# A nanobody against ER membrane protein complex subunit 2

The target is ER membrane protein complex subunit 2 from Pentapetalae, possibly a single domain of it.

Target sequence: MAKAQGNVSVAIESLDKYLEIFMADNDAWRELAEIYVSLQMYKPAAFCYEELILSQPMIPLYHLAYADIKESKK

Starting nanobody, numbered sequentially along the chain: QVQLVESGGGLVQAGGTLKLSCAASGSISDIDSLAWYRQAPGKQRELVASINDVDRTLYADSVKGRFTISKDNAENTLYLRMNSLKPEDTAVYYCKAYRFINRRLYAYWGQGTQVTVSS

The two are predicted to dock like this:
């Protein structure tokens, strides 16, 4: 679903509303982050990974993804 | 509070060219992404092209090489130049802005402009 061109706007809206209620669902945060990266929306993508890092700071993959996003903003 | 107003739609013969404009006004600082979407009758709205705050662009495969997205920051206007138009491009075209500020994403849509391509 996240990769469908016609549904990307609906996917963002749906995930944003979902996460207002289920703020600890890390899979949903990760899915939203990946959509933002695919659209080159690096500021909101970085915010998603900041939330993931706060929730699970011992997961190295989140720190690596965050660093890649910061590099892409250059 | 962002207002987006599209213009430039119309009726054109296949192979023709149109240039769409989207004028942005209001609280337009911190716009993270501007995009064109389109919706043909009976179909879902789909992304056509986008441009981010560092001028990187994306295009749907169906329009690559024919359409060009651009913006004029001095005029706060987003453009879509459409060349080699096909009847399949017939749709209502919408301007969209994402504004990211204070850890929140805000989305704004224009009201749309009709593009009709006749064979």
């Amino acid at each position: 679903m996240a990769k469908a061109q016609g549904n990307v706007s609906v996917a963002i809206e749906s995930l944003d509303k979902y996460l207002e209620i289920f703020m600890a669902d890390n899979d949903a945060w990760r899915e939203l982050a990946e959509i933002y990266v695919s659209l080159q929306m690096y500021k909101p993508a970085a915010f998603c990974y900041e939330e993931l890092i706060l929730s699970q700071p011992m997961i190295p993959l989140y720190h690596l993804a965050y660093a890649d996003i910061k590099e892409s903003k250059k | 509070q962002v207002q987006l107003v599209e213009s430039g739609g119309g009726l054109v013969q296949a192979g023709g060219t149109l240039k769409l404009s989207c004028a942005a006004s209001g609280s337009i600082s911190d716009i993270d992404s501007l995009a064109w979407y389109r919706q043909a009758p009976g179909k879902q709205r789909e992304l056509v092209a986008s441009i981010n705050d560092v001028d990187r662009t994306l295009y749907a495969d169906s329009v690559k090489g024919r359409f060009t997205i651009s913006k004029d920051n001095a005029e706060n206007t987003l453009y879509l130049r459409m060349n080699s138009l096909k009847p399949e491009d017939t749709a209502v075209y919408y301007c969209k802005a994402y504004r990211f500020i204070n850890r929140r994403l805000y989305a704004y849509w224009g009201q749309g402009t009709q593009v009709t391509v006749s064979s």

All structures and effects on binding described here are computed estimates, and none has been tested in the lab.

## CDR1 and CDR3 around target M41 and P44

The first candidate combines S33->F/Y98->N/R104->S/L105->K, and predicted affinity falls sharply. In the starting binder, S33 in CDR1 and Y98 and L105 in CDR3 all touch target M41. Y98 also reaches target I12, and L105 meets Y36 and P44, while R104 only grazes target E20. The model cannot place the variant reliably. Putting asparagine and lysine against this largely nonpolar surface is a plausible cause, though the substitutions cannot be judged separately.

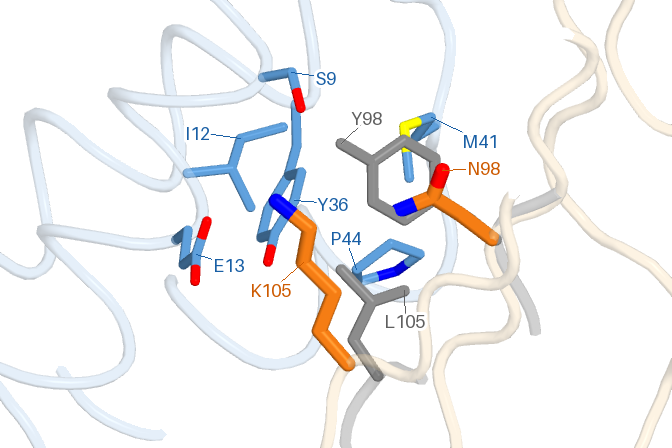
L105->K and Y98->N overlaid on the earlier pose near target I12, Y36, M41 and P44, with old side chains gray, new ones orange and target residues blue. Dashes in these pictures mark polar contacts in a single prediction; some don't hold up in repeat predictions, and the text doesn't count them.

On its own, D32->N in CDR1 is predicted to be strongly deleterious. The aspartate lies against target M41 and P44, and no dependable binding mode emerges with asparagine. The swap keeps the shape and removes the charge, but the aspartate has no salt bridge here, so its contacts do not explain the loss.

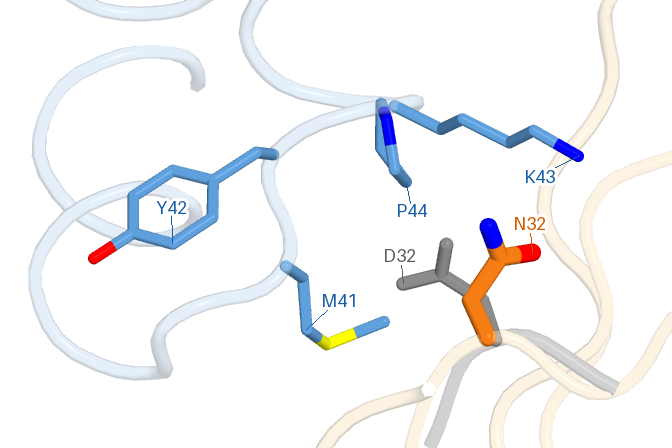
D32->N beside target M41, Y42, K43 and P44.

With F100->L in CDR3, the nanobody is far less likely to bind, by the model. The phenylalanine covers K43, P44 and F47 on a target helix, whereas the leucine variant has no trustworthy placement. Leucine is hydrophobic too, which suggests that this patch needs the breadth of an aromatic ring.

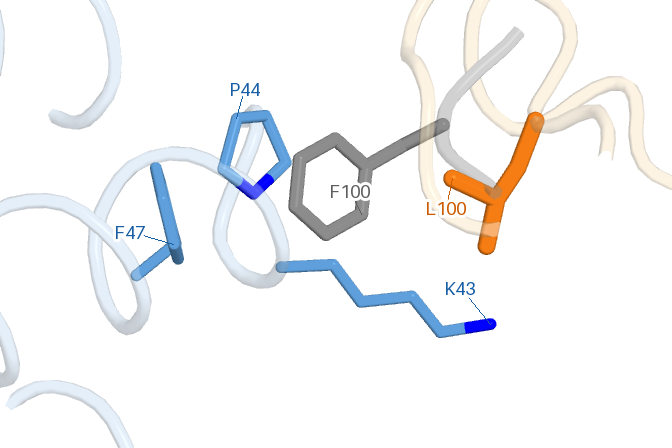
F100->L overlaid on the earlier pose, with target K43, P44 and F47.

## The Q40 loop and its flanking helices

N52->Y in CDR2 is predicted to destabilize the complex severely. The asparagine rests against target Q40 and hydrogen bonds to its backbone. With tyrosine, the model finds no convincing arrangement. A short amide suits a close approach to a loop backbone, and a long, rigid ring probably cannot reproduce that geometry.

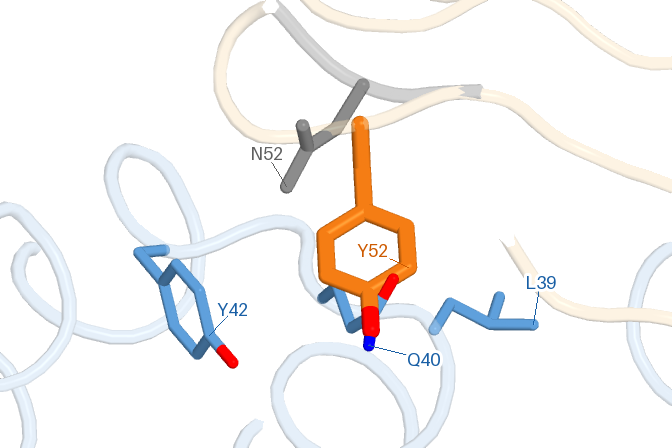
N52->Y overlaid on the earlier pose, next to target L39, Q40 and Y42.

The next candidate carries S33->F/T57->N/F100->W/R103->H, and predicted affinity rises. Binder F33 keeps the serine's contact with target M41 and extends to L39, while W100 covers the same K43, P44 and F47 as the phenylalanine did. H103 stays against target F47 but gives up the arginine's salt bridge to E51. Position 57 in CDR2 only brushes target Q40, before and after.

Elsewhere, binder D32 leaves target M41 and P44 for a salt bridge with K43. Binder Y98 gains a hydrogen bond to target E13, and binder K96 loses its own to S9. Larger rings on nonpolar surface may explain the gain, though no single substitution can claim it. This becomes the working design.

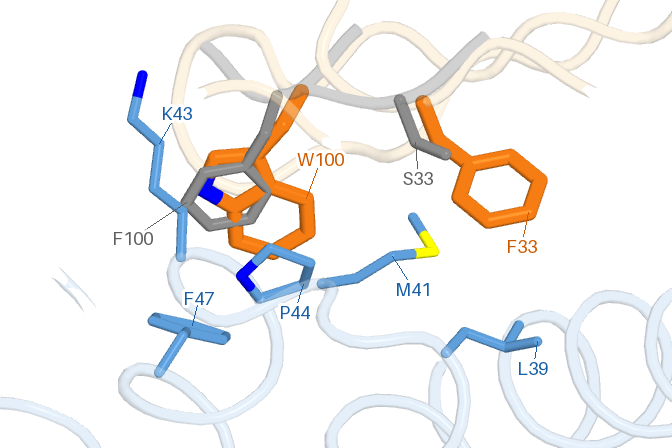
F100->W and S33->F against target L39, M41, K43, P44 and F47.

Predicted affinity is much lower after L58->T/A107->I. Binder L58 in CDR2 leans on target L39 and Q40, and A107 in CDR3 sits just within reach of target E13. The variant's position is too uncertain to read. Threonine may be too short and polar to cover L39, or isoleucine may crowd the acidic residue.

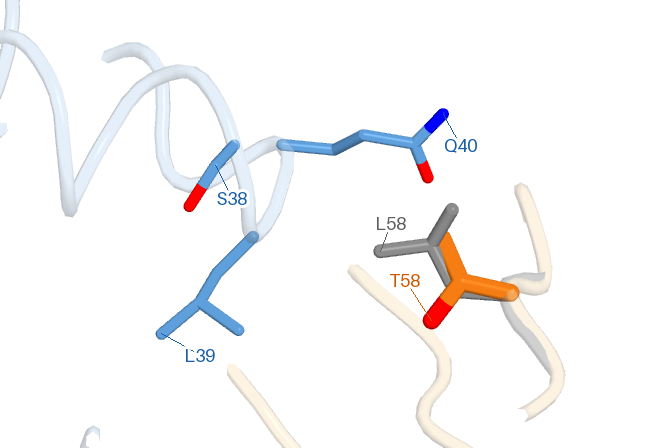
L58->T overlaid on the earlier pose, near target S38, L39 and Q40.

D32->I/R56->Q is predicted to stabilize the complex. Position 32 trades its salt bridge with target K43 for nonpolar contact with P44. In CDR2, R56 had been hydrogen bonding to the backbone of target S72, whereas Q56 only skims Q40, Y42 and S72. Binder L105 gains contact with target M41, and framework W109 loses touch with S9.

Isoleucine is a natural partner for a proline ring, which may outweigh the lost polar bonds, although the two substitutions are not separated. The result also shows that position 32 can do without a negative charge in this setting. Both substitutions join the working design.

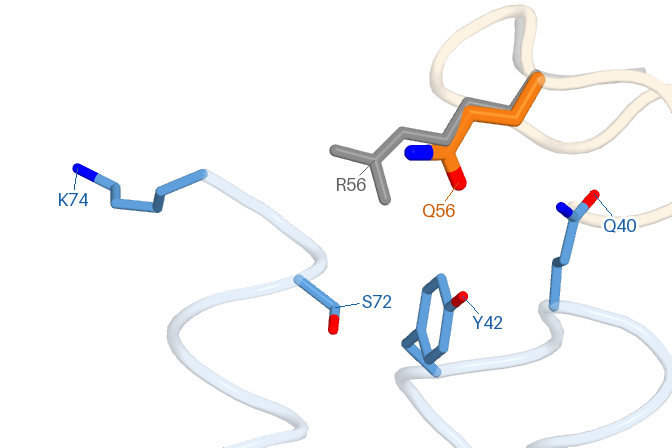
R56->Q among target Q40, Y42, S72 and K74.

For I32->F/F33->L/Q56->N/L105->F, predicted affinity drops steeply. Beforehand, binder I32 meets target P44, F33 meets L39 and M41, and L105 meets Y36 and M41, with Q56 at the periphery. No reliable complex is modeled afterward. The substitutions at 32, 33 and 105 all stay hydrophobic, so shape may matter here as much as chemistry.

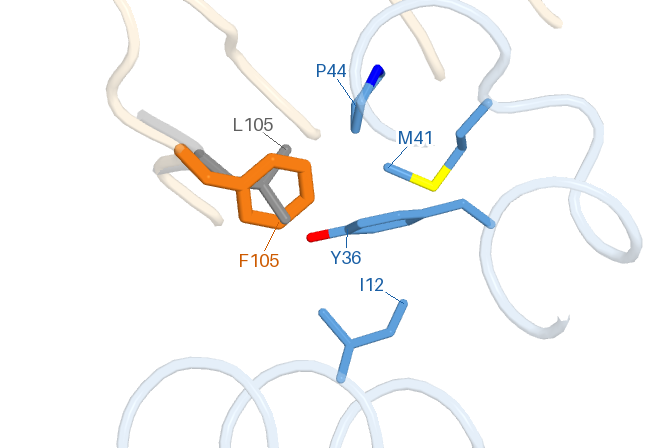
L105->F overlaid on the earlier pose, with target I12, Y36, M41 and P44.

## CDR3 and the helix carrying target S9 and I12

The combination N57->H/Y98->W/H103->I/A107->Y is predicted to be highly deleterious. Binder Y98 had been contacting target I12 and M41 while hydrogen bonding to E13, and H103 had been resting on F47. N57 and A107 were marginal. The model cannot settle on a placement, so the cause is open, but enlarging both 98 and 107 could crowd the area around target E13.

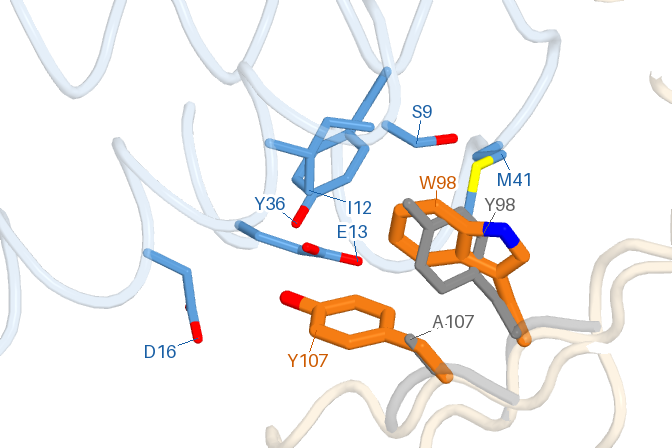
Y98->W and A107->Y near target S9, I12, E13, D16, Y36 and M41.

N57->H/Y98->R also leaves the nanobody much less likely to bind, by the model. Arginine could in principle pair with target E13, but no credible complex appears. Since N57 hardly engages target Q40, the likelier cause is losing the tyrosine ring that lies against I12 and M41.

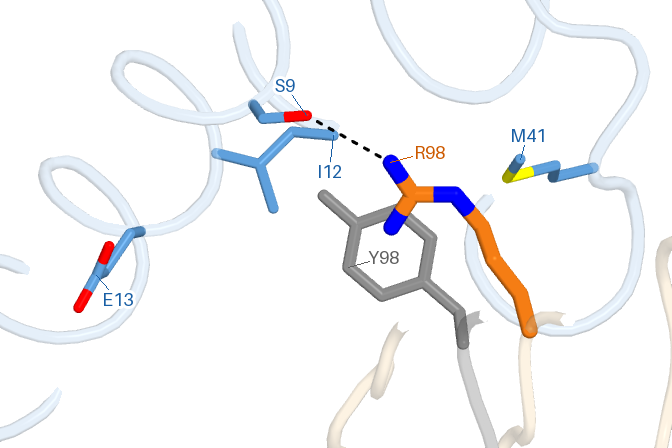
Y98->R facing target S9, I12, E13 and M41.

With F33->Q/L58->F/K96->R/Y98->I, predicted affinity is far lower, and the variant cannot be positioned with confidence. It removes both binder rings that contact target M41, those of F33 and Y98. It also alters L58, beside target L39 and Q40, and K96 in CDR3, which touches target S9 and forms a salt bridge with E13. Losing the rings is a plausible cause, but any of these changes could contribute.

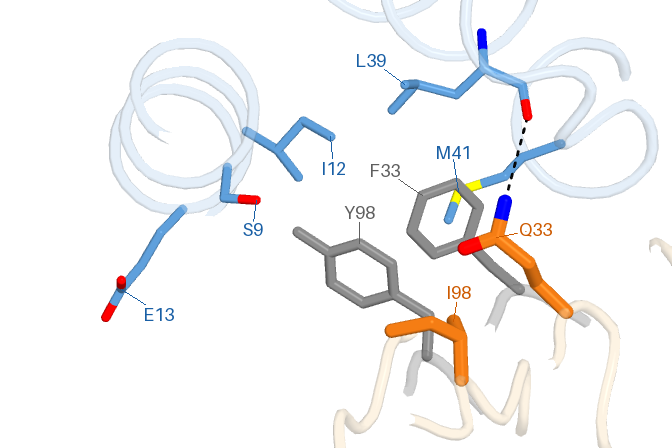
Y98->I and F33->Q with target S9, I12, E13, L39 and M41.

The pair L58->F/K96->S is predicted to destabilize the complex, though less drastically. Binder F58 loses the leucine's contact with target L39 and only grazes Q40. S96 retains neither the S9 contact nor the E13 salt bridge. Binder Y98 also slips off target I12, while V54 picks up target K73. The ring at 58 seems to fit less well than leucine, but the serine may share the blame.

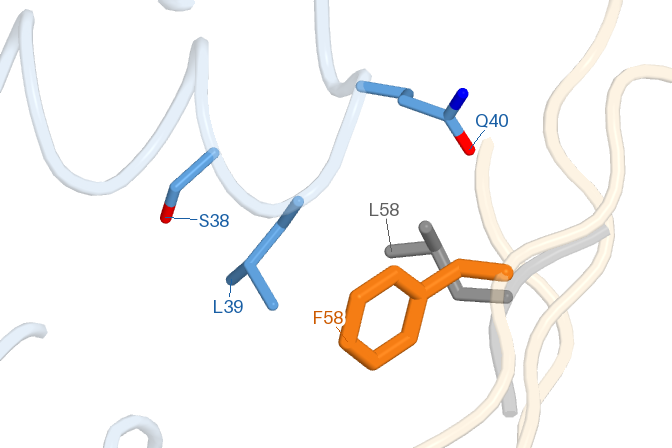
L58->F beside target S38, L39 and Q40.

K96->H alone is predicted to be beneficial, and it enters the working design. Like serine, histidine gives up target S9 and E13 and makes no persistent contact of its own. The only new contact is between framework E46 and target G6, which hardly explains the gain. The lysine's salt bridge is evidently dispensable, so the previous candidate probably suffered from F58 or from something particular to serine.

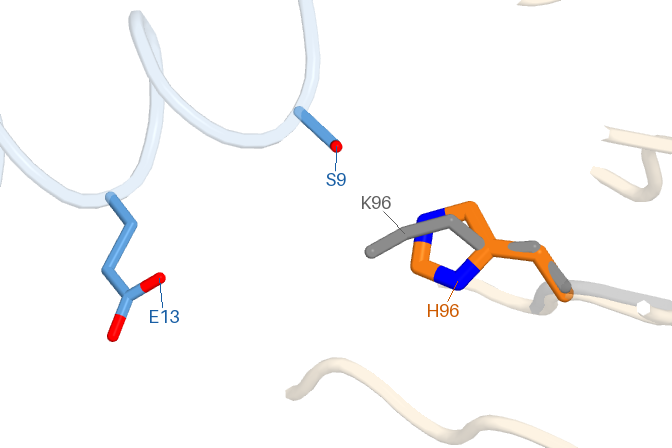
K96->H near target S9 and E13.

## CDR1 and CDR2 along target L39 to P44

Predicted affinity falls a long way with I32->W/N52->R/N57->Q/Y98->S. Binder W32 touches target K43 as well as P44. R52 keeps a hydrogen bond to the Q40 backbone but now lies against target K74. Q57 loses the faint contact with Q40, and S98 lets go of I12 and M41.

The nanobody also moves on the target. Framework Y37 leaves target S9 to touch L39 and hydrogen bond to its backbone, and binder L47 meets Q40. Binder F33 and E46 lose L39 and G6, respectively. The new contacts apparently cannot replace the old ones, though the effect cannot be assigned to one substitution.

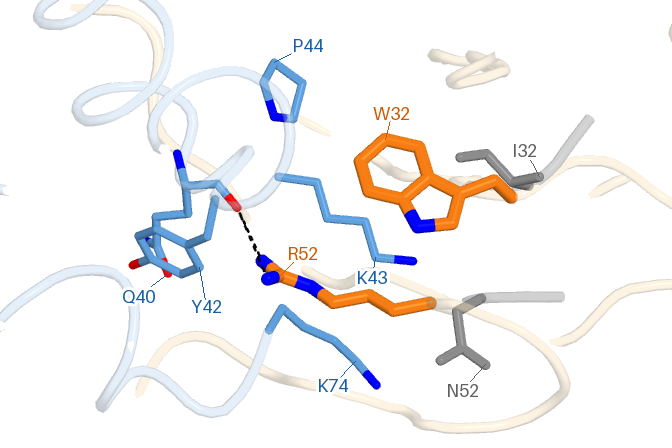
N52->R and I32->W near target Q40, Y42, K43, P44 and K74, with the earlier binder overlaid on the new pose.

D53->N/Q56->G/L58->F/L105->Y is predicted to destabilize the complex greatly, and no dependable structure results. In CDR2, asparagine cannot keep the salt bridge from D53 to target K43, and glycine removes the lightly engaged Q56 side chain. Rings replace the leucines that meet target L39 and Q40 on one side and Y36 and M41 on the other. Either the lost charge or the added bulk could be responsible.

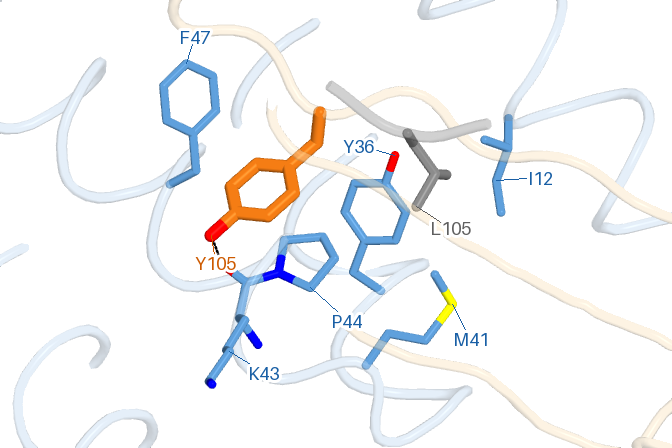
L105->Y among target I12, Y36, M41, K43, P44 and F47.

After F33->I/Q56->L, predicted affinity is lower. Binder I33 still touches target M41 but no longer reaches L39, and the added contact between binder I32 and M41 does not appear to compensate. L56 remains peripheral, skimming target Q40 and Y42 but not S72. The shorter reach at 33 is the more obvious explanation, although it is not tested alone.

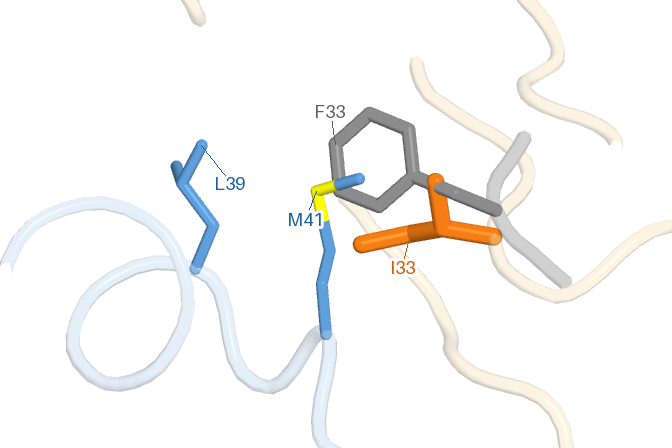
F33->I next to target L39 and M41.

D53->E is predicted to be neutral. Glutamate preserves the salt bridge with target K43 and also lies along that residue, while binder E46 loses target G6. The flexible lysine seems to accept either acid, and the working design keeps its aspartate.

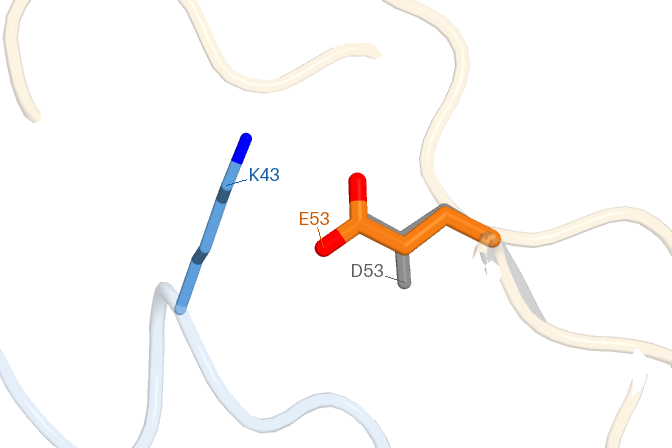
D53->E with target K43.

## What this target wants from a binder

The best design overall carries D32->I/S33->F/R56->Q/T57->N/K96->H/F100->W/R103->H. Its predicted affinity is far higher than that of the start, and the modeled interface is moderately confident.

Final nanobody: QVQLVESGGGLVQAGGTLKLSCAASGSISDIIFLAWYRQAPGKQRELVASINDVDQNLYADSVKGRFTISKDNAENTLYLRMNSLKPEDTAVYYCHAYRWINHRLYAYWGQGTQVTVSS

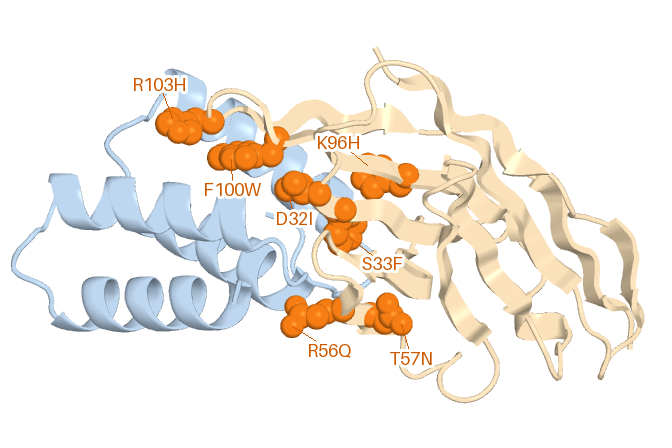
The whole final complex, with the target pale blue, the binder pale orange and side chains that differ from the start as orange spheres.

The predictions favor broad nonpolar coverage of the target around M41. Binder F33 spans L39 and M41, Y98 spans I12 and M41, and L105 spans Y36 and M41. Position 100 appears to need an aromatic ring, with tryptophan over K43, P44 and F47 in the best design. Beside it, I32 covers target P44 and H103 meets F47, while L58 lies against L39 and Q40.

Among polar contacts, the model favors keeping asparagine at 52 for the target's Q40 backbone and either acid at 53 for K43. Histidine is preferred to lysine at 96, and the salt bridges to target E13 and E51 are not required. Framework residues complete the interface, with Y37 and W109 on target S9, E46 on G6, and Q44 hydrogen bonding to N7.

The clearest things to avoid, each predicted to be harmful on its own in the starting design, are leucine at 100, tyrosine at 52 and asparagine at 32. Every candidate that replaces F33, L58, Y98 or L105 also has lower predicted affinity. Those substitutions always come with others, so they call for caution without ruling out every alternative.